# Design review: a helical minibinder against ribonuclease VapC9

An aromatic tyrosine on a surface helix is the landmark of this site on VapC9, an archaeal ribonuclease. Phenylalanines lie nearby, along with loops that offer backbone groups and lysines. The binder is an 83-residue minibinder that meets this surface with its second and third helices.

Target sequence: MKKILLDANFLLLPFESKLDLFGEIERIVGEPHSFFTTKSVKLELERFADLKNKKAVAAGCALSYLLPKIALIEDAGYADDSLFALAKKEKFIVCTNDAGLRSRLRAEKIPTIIMRNHKLALL

Starting binder: ARILKKLKKEFKKKLKKKLKRILKNKENRKQYTQYFDGIFDQMVRIVAREVRQKGGGGEEEIKKEFIKIVEIIIKPLEKLLKD

Backbone model:
Amino acid sequence: MKKILLDANFLLLPFESKLDLFGEIERIVGEPHSFFTTKSVKLELERFADLKNKKAVAAGCALSYLLPKIALIEDAGYADDSLFALAKKEKFIVCTNDAGLRSRLRAEKIPTIIMRNHKLALL
Amino acid sequence: ARILKKLKKEFKKKLKKKLKRILKNKENRKQYTQYFDGIFDQMVRIVAREVRQKGGGGEEEIKKEFIKIVEIIIKPLEKLLKD
């Protein structure tokens, strides 16, 4: 069972784009998997939802519709640091487009899913 | 699959009626309608995946999910407009 760890921006993708997030992850992983995110990511989405723009709407949809469908891991601190620490301790495939987090994950040879040219790719 | 397509069409019409009512005096109504229509399509895609993987329920269970989707979409829109 592969474990997929989603950052905040990935949870926004279905509501900011036409990307079939879960279908694309299924395609590129190709084996049984489950989805996870963290409390710190949820808190980041909650801060986005307090804004008055399209991002706030996307965050509200992610909180109301996506968050209940995935497993929530309790954590503390900044979301990027916590995602990295979790991925070091356990076998996760991390979904992120953040350059800093990608660089840290690559250095530890942790598999990463990114969005490139409106498609997902596994690194 | 045929139930999902039927219900998607039905509830998309319901959503568009609600959006038209809520947005009747709003500038950029067309852009807002297109945006929320896109969000509806994405949520329906998630429902379709769940039905496929879990051997989804009958028509009434899928209908309940579509009602939930419409409410989730409408709630943030009303908040956005009520400054």

All structures and binding outcomes here are computational estimates, and none has been measured.

At the start, binder Met43, Ile46, Ile69 and Ile72 surround the tyrosine, target Tyr65. Binder Gln42 hydrogen-bonds to the backbone of target Pro14, Ser17 and Leu19, while binder Glu50 and Glu65 form salt bridges with target Lys69. Mutations are always in the binder, and each variant is built on and compared with the current lead, initially the starting design.

Variant 1. Glutamine 42 to tryptophan with glutamate 50 to glutamine gives a far worse predicted binder. The model cannot place it reliably, so only the old contacts can be read. Tryptophan lacks the amide that glutamine presents to the target backbone, and a neutral residue 50 cannot form a salt bridge with target Lys69. Either change could be responsible.

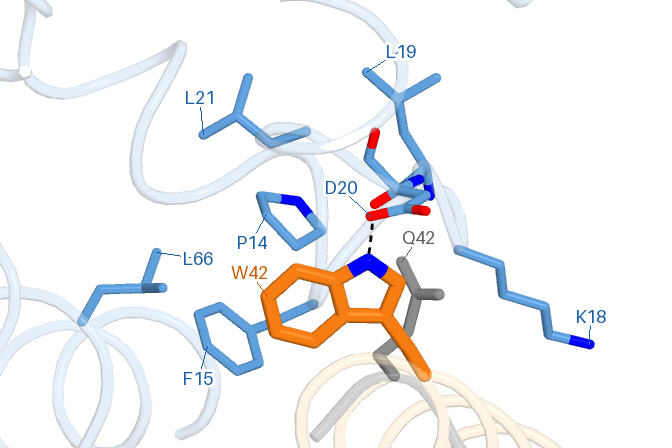
Glutamine 42 to tryptophan near target Pro14, Phe15 and Leu19, with the old side chain in gray, the new one in orange and target residues in blue. Only one of the repeated predictions is pictured each time, with dashes for its possible hydrogen bonds; the discussion ignores those that don't recur across predictions.

Variant 2. Arginine 45 to glutamine, isoleucine 46 to leucine and valine 47 to isoleucine amount to a predicted regression from the current lead. Position 45 gives up its hydrogen bond to the backbone of target Lys18 and only grazes target Asp20. Leu46 reaches target Phe15 and Leu66 but leaves Lys69, and Ile47 stays marginal to target Tyr65. Binder Tyr35 also loses a backbone bond and binder Gln42 swaps one, so the cost may be spread across the helix.

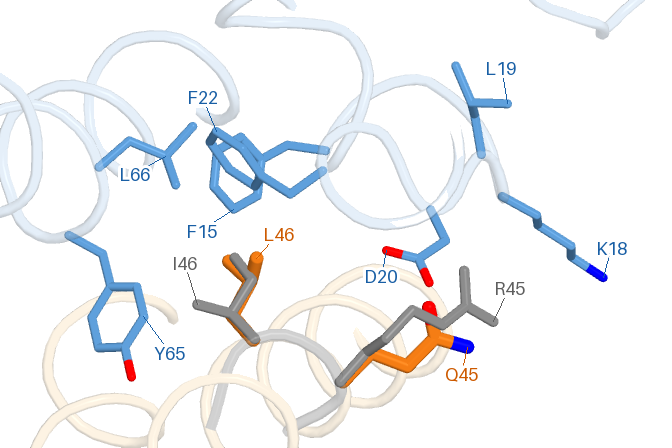
Isoleucine 46 to leucine and arginine 45 to glutamine, with target Phe15, Lys18, Asp20, Phe22 and Tyr65.

Variant 3. For arginine 45 to aspartate, arginine 49 to aspartate and glutamine 53 to glycine, the computed effect on binding is strongly unfavorable. No dependable complex emerges. The arginines had met target Asp20 and Glu26, so aspartates there probably face repulsion. Position 53 had no lasting contact, though glycine may loosen its helix.

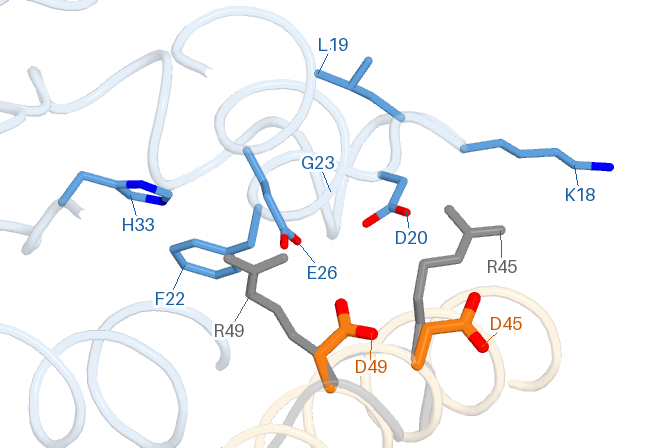
Arginines 45 and 49 to aspartate, overlaid on the current lead's pose, with target Asp20, Phe22 and Glu26.

Variant 4. Tyrosine 35 to leucine with glycine 57 to alanine makes predicted binding stronger. Leu35 rests against target Lys54, giving up the tyrosine's hydrogen bonds to the backbone of target Phe15 and Lys54 and its contact with Val57. Ala57 sits in a binder loop and makes no persistent target contact. These contacts do not explain the gain. Both mutations enter the current lead.

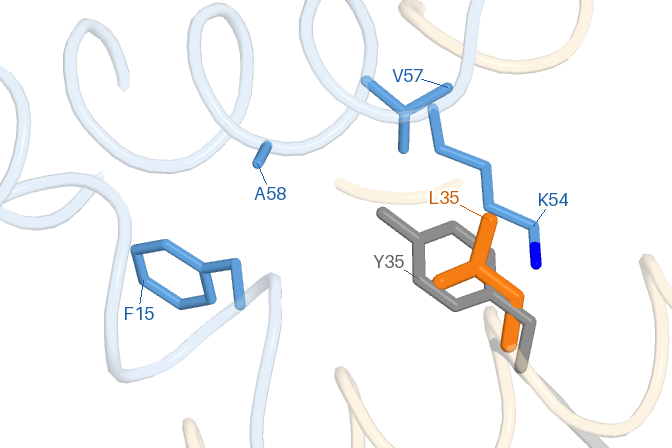
Tyrosine 35 to leucine beside target Phe15, Lys54 and Val57.

Variant 5. The variant with glutamine 42 to threonine, lysine 79 to alanine and leucine 80 to tyrosine is expected to bind more weakly than the current lead. The shorter Thr42 still bonds to the backbone of target Pro14 but no longer to Ser17 or Leu19. Ala79 loses a salt bridge to target Asp50 and a bond to the Ala49 backbone, and Tyr80 keeps target Lys52 but not Asn53. Polar contacts thin out on both helices, a plausible cause.

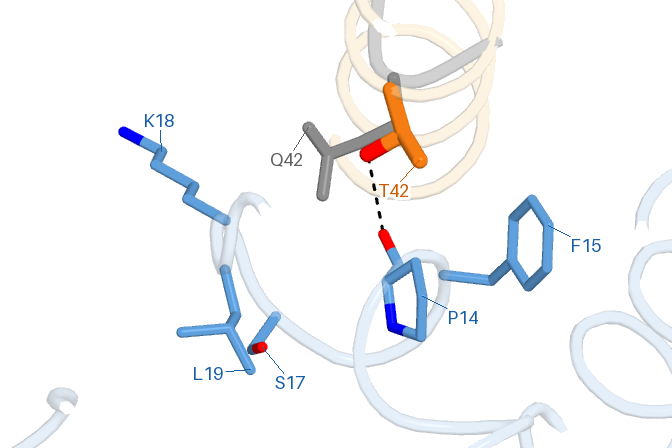
Glutamine 42 to threonine among target Pro14, Phe15, Ser17 and Leu19.

Variant 6. Leucine 35 to isoleucine with glutamine 42 to methionine yields a much poorer binder in the model. Ile35 touches target Lys54 as leucine did. Met42 lies along target Pro14, Lys18, Leu19 and Asp20 but makes none of glutamine's hydrogen bonds, and binder Arg45 loses its bond to the Lys18 backbone. Methionine is close to glutamine in size, which suggests that filling this space is not enough and the target backbone needs a polar partner.

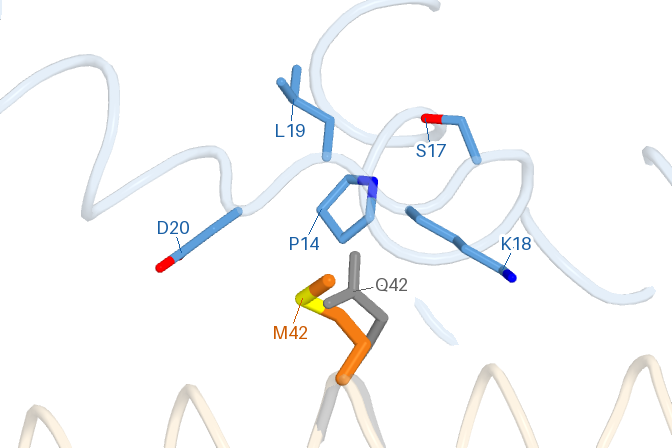
Glutamine 42 to methionine, with target Pro14 and Ser17 through Asp20.

Variant 7. Isoleucine 46 to methionine with leucine 80 to phenylalanine is a predicted step back from the current lead. Met46 spreads onto target Pro14, Phe15 and Leu66 and lets go of Lys69, while binder Glu65 loses its hydrogen bond to target Tyr65. Phe80 keeps the leucine's partners, target Lys52 and Asn53. As in variant 2, wider contact at position 46 brings no gain, perhaps because the more rigid, β-branched isoleucine fits better.

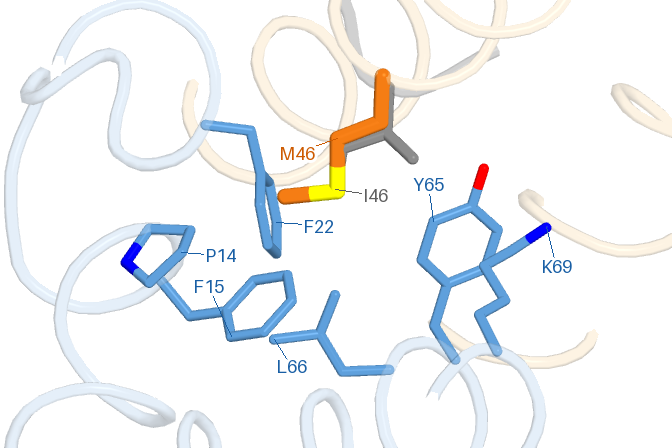
Isoleucine 46 to methionine amid target Phe15, Phe22, Tyr65, Leu66 and Lys69.

Variant 8. The modelled effect of valine 47 to alanine with aspartate 83 to asparagine is favorable. Position 47 only brushes target Tyr65 before and after, and the terminal residue 83 loses a faint contact with target Lys52. Binder Glu65, however, now packs against Tyr65. A smaller, helix-favoring alanine may let its neighbors settle around that ring, though the two mutations are not separated. This becomes the current lead.

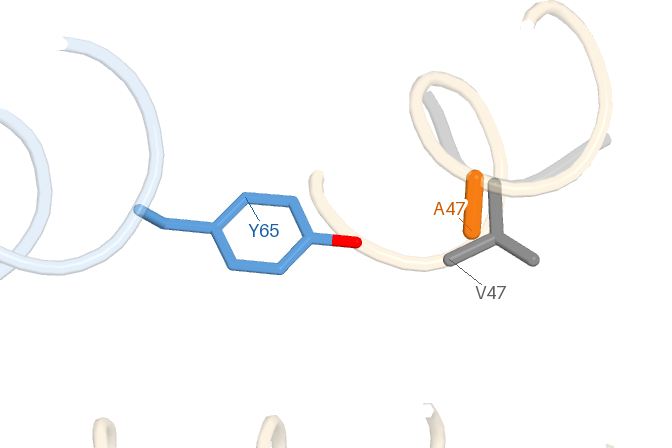
Valine 47 to alanine next to target Tyr65.

Variant 9. Glutamate 65 to aspartate with proline 76 to glutamine makes computed binding much weaker. Asp65 still touches target Tyr65, but the shorter side chain loses both the hydrogen bond to it and the salt bridge to target Lys69. Gln76 keeps proline's contact with target Val57, adds Ala56 and bonds to the Ala49 backbone. Binder Phe36 and Met43 lose target Val57 and Phe15 respectively. The acid's reduced reach is a likely contributor.

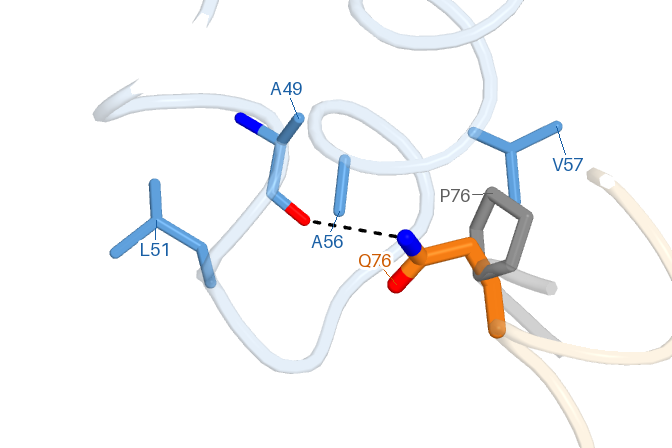
Proline 76 to glutamine, with the old binder laid onto the new pose, near target Ala49, Ala56 and Val57.

Variant 10. Methionine 43 to leucine, proline 76 to glutamine and leucine 80 to phenylalanine should bind more strongly than the current lead, by the prediction. Leu43 holds target Phe15 and Tyr65 while releasing Cys61. Gln76 lies against target Gly60 instead of Val57, and Phe80 covers target Asn53 and Val57, leaving Lys52 to binder Asn83. Leucine may fit the aromatics more snugly, and removing proline may regularize the third helix. Gln76 and Phe80 each appeared in a losing variant, so their company evidently matters. All three mutations are carried forward.

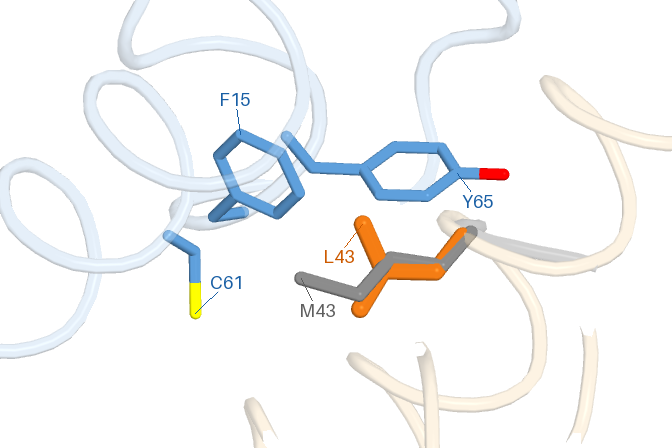
Methionine 43 to leucine, with target Phe15, Cys61 and Tyr65.

Variant 11. Alanine 1 to serine, leucine 35 to tyrosine and arginine 49 to tryptophan give a better predicted binder. Trp49 trades the salt bridge with target Glu26 for packing on target Phe35, and retains Phe22. The restored binder Tyr35 bonds to the backbone of target Lys54 and regains Val57, while Ser1 makes no sustained contact. Binder Gln42 and Ile46 also pick up target Phe15. Extra aromatic burial is an appealing explanation, but tryptophan is not tested alone. The current lead takes all three.

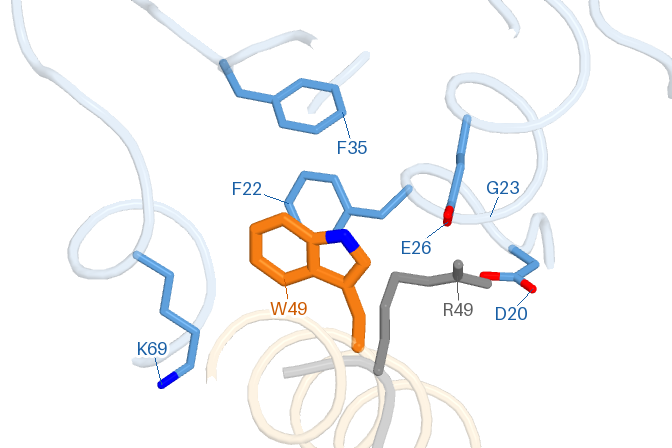
Arginine 49 to tryptophan by target Phe22, Glu26 and Phe35.

Variant 12. Tyrosine 35 to glutamate, leucine 43 to isoleucine and phenylalanine 80 to tyrosine fall behind the current lead in the prediction. Glu35 gains a salt bridge to target Lys54 but loses the backbone bond and the contact with target Val57. Ile43 and Tyr80 keep their predecessors' partners, yet binder Ile39 and Gln42 slip off target Phe15 and binder Ala47 off Tyr65. The new charge pair apparently cannot offset the looser packing.

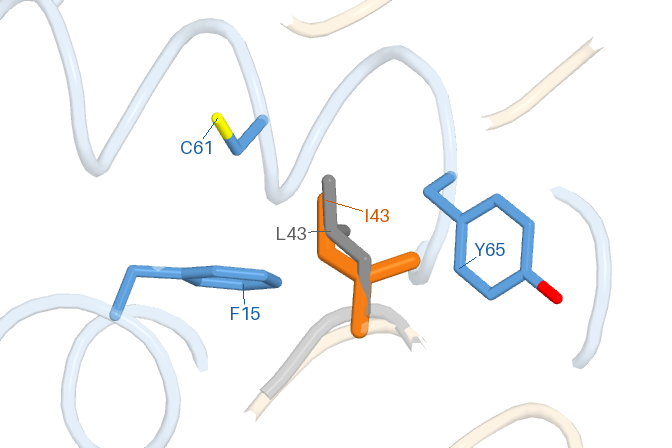
Leucine 43 to isoleucine, with target Phe15, Cys61 and Tyr65.

Variant 13. For glutamate 50 to threonine, isoleucine 69 to asparagine and asparagine 83 to threonine, the predicted effect is sharply unfavorable. Thr50 touches target Lys69 without a salt bridge, and Asn69 puts a polar amide against target Tyr65 where a hydrocarbon had been. Thr83 gains a hydrogen bond to target Lys52, and binder Tyr35 shifts from target Lys54 to Phe15. The losses around Tyr65 and Lys69 probably outweigh any new bonds.

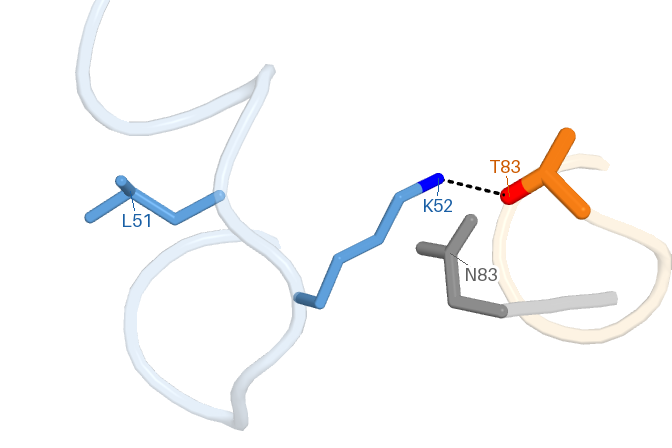
Asparagine 83 to threonine beside target Leu51 and Lys52.

Variant 14. Arginine 45 to methionine with lysine 79 to asparagine leaves modelled binding about the same, and the current lead stays. Met45 keeps its contact with target Asp20 but drops the Lys18 backbone bond, and Asn79 loses the bond to target Ala49. Both positive charges therefore look dispensable. Binder Gln42 also loses its bonds to target Pro14 and Leu19 at no evident cost, a caution against reading too much into individual modelled hydrogen bonds.

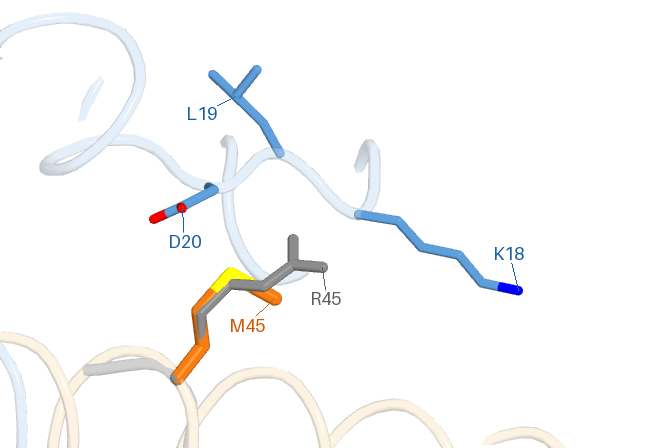
Arginine 45 to methionine, with target Lys18, Leu19 and Asp20.

Variant 15. The variant with leucine 43 to glycine and phenylalanine 80 to valine is expected to bind far more weakly than the current lead. Gly43 abandons target Phe15 and Tyr65, and binder Ile46 loses target Leu66 and Lys69. Val80 keeps target Val57, exchanging Asn53 for Lys52 and Ala56. Glycine likely leaves a hollow in the middle of the interface and weakens the helix, though the smaller residue 80 may contribute.

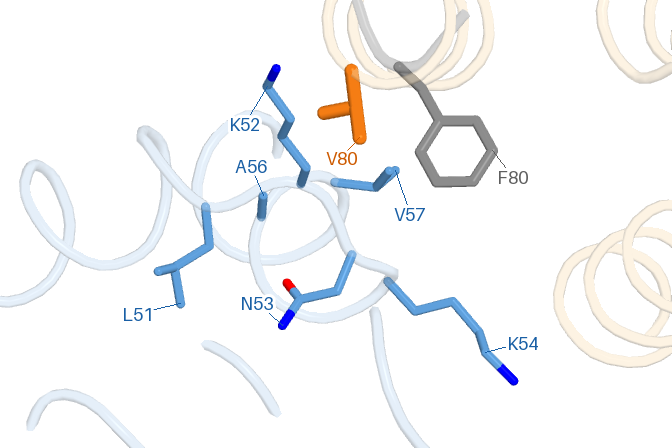
Phenylalanine 80 to valine near target Lys52, Asn53, Ala56 and Val57.

Variant 16. Glutamine 42 to glutamate, isoleucine 46 to lysine and lysine 68 to phenylalanine make a far worse predicted binder. No trustworthy pose is found, so the reasons are conjecture. Glutamate cannot donate hydrogen bonds to backbone carbonyls, and Lys46 would bring charge among target Phe15, Tyr65 and Leu66, close to the like-charged Lys69. Phe68 replaces a side chain that lay against target Tyr65, with unknown effect.

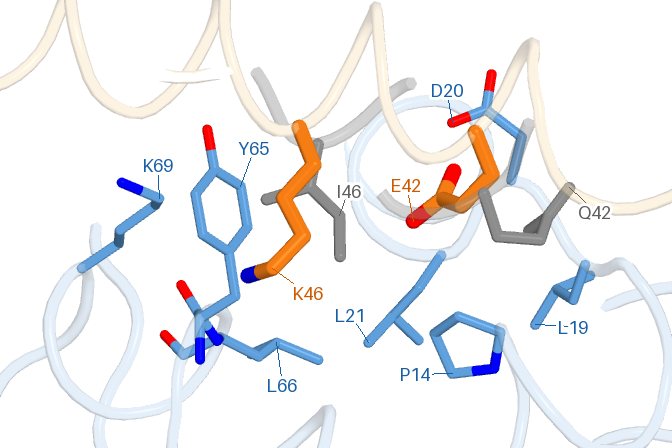
Glutamine 42 to glutamate and isoleucine 46 to lysine, overlaid on the current lead's pose, with target Pro14, Leu19, Tyr65 and Lys69.

Variant 17. Glutamine 42 to tyrosine with glutamine 76 to histidine is computed to be a regression from the current lead. Tyr42 bonds to the backbone of target Leu11 in place of Pro14 and Leu19. His76 adds packing on target Val57 and Cys61 and hydrogen bonds to Ser64 and the Gly60 backbone. Meanwhile binder Tyr35, Ile46 and Ala47 lose target Val57, Phe15 and Tyr65 respectively, which suggests that the larger rings displace the second helix.

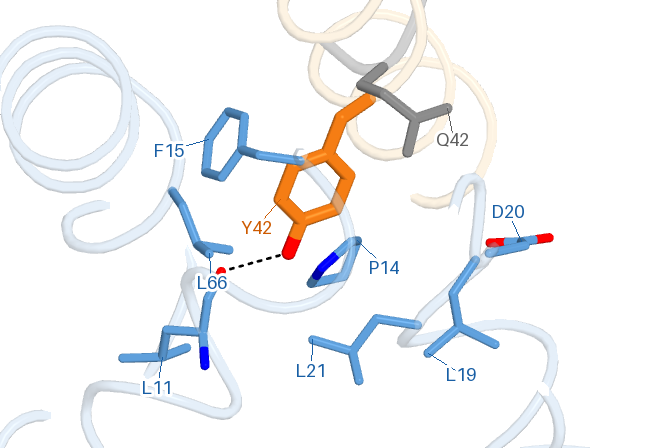
Glutamine 42 to tyrosine, with target Leu11, Pro14, Phe15 and Leu19.

The best design overall is variant 11, which has a confidently modelled interface and is predicted to bind far better than the start. It carries Ser1, Leu43, Ala47, Trp49, Ala57, Gln76, Phe80 and Asn83, with position 35 back at its original tyrosine.

Final binder: SRILKKLKKEFKKKLKKKLKRILKNKENRKQYTQYFDGIFDQLVRIAAWEVRQKGGAGEEEIKKEFIKIVEIIIKQLEKFLKN

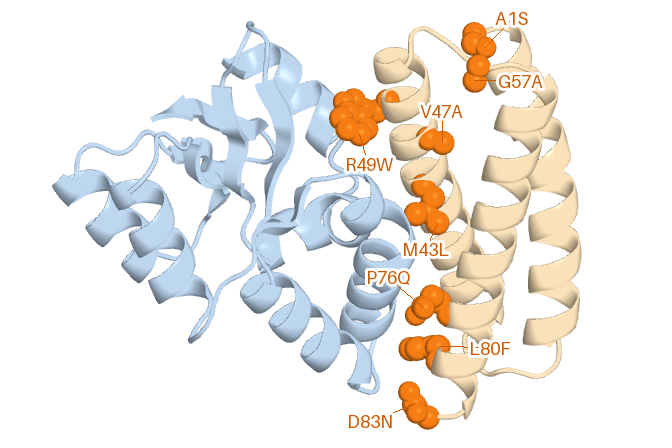
The final complex, with the target in pale blue, the binder in pale orange and side chains that differ from the start as orange spheres.

The predictions favor a hydrophobic center over target Phe15 and Tyr65, supplied by binder Leu43, Ile46, Ile69 and Ile72, with a small residue at 47. They favor glutamine at binder position 42, facing the target backbone from Pro14 to Leu19, since every variant replacing it does worse. Binder positions 50 and 65 are best left as glutamates that reach target Lys69. Because mutations always come in groups, each of these preferences is an inference.

At the edges, the predictions favor binder Trp49 over target Phe22 and Phe35, binder Phe80 over target Asn53 and Val57, and binder Gln76 against target Gly60. Binder position 35 accepts tyrosine or leucine, and positions 45 and 79 can do without their charge. The changes to avoid are glycine or polar side chains in the hydrophobic center, shortened or neutral replacements for the two glutamates, and acids facing target Asp20 and Glu26.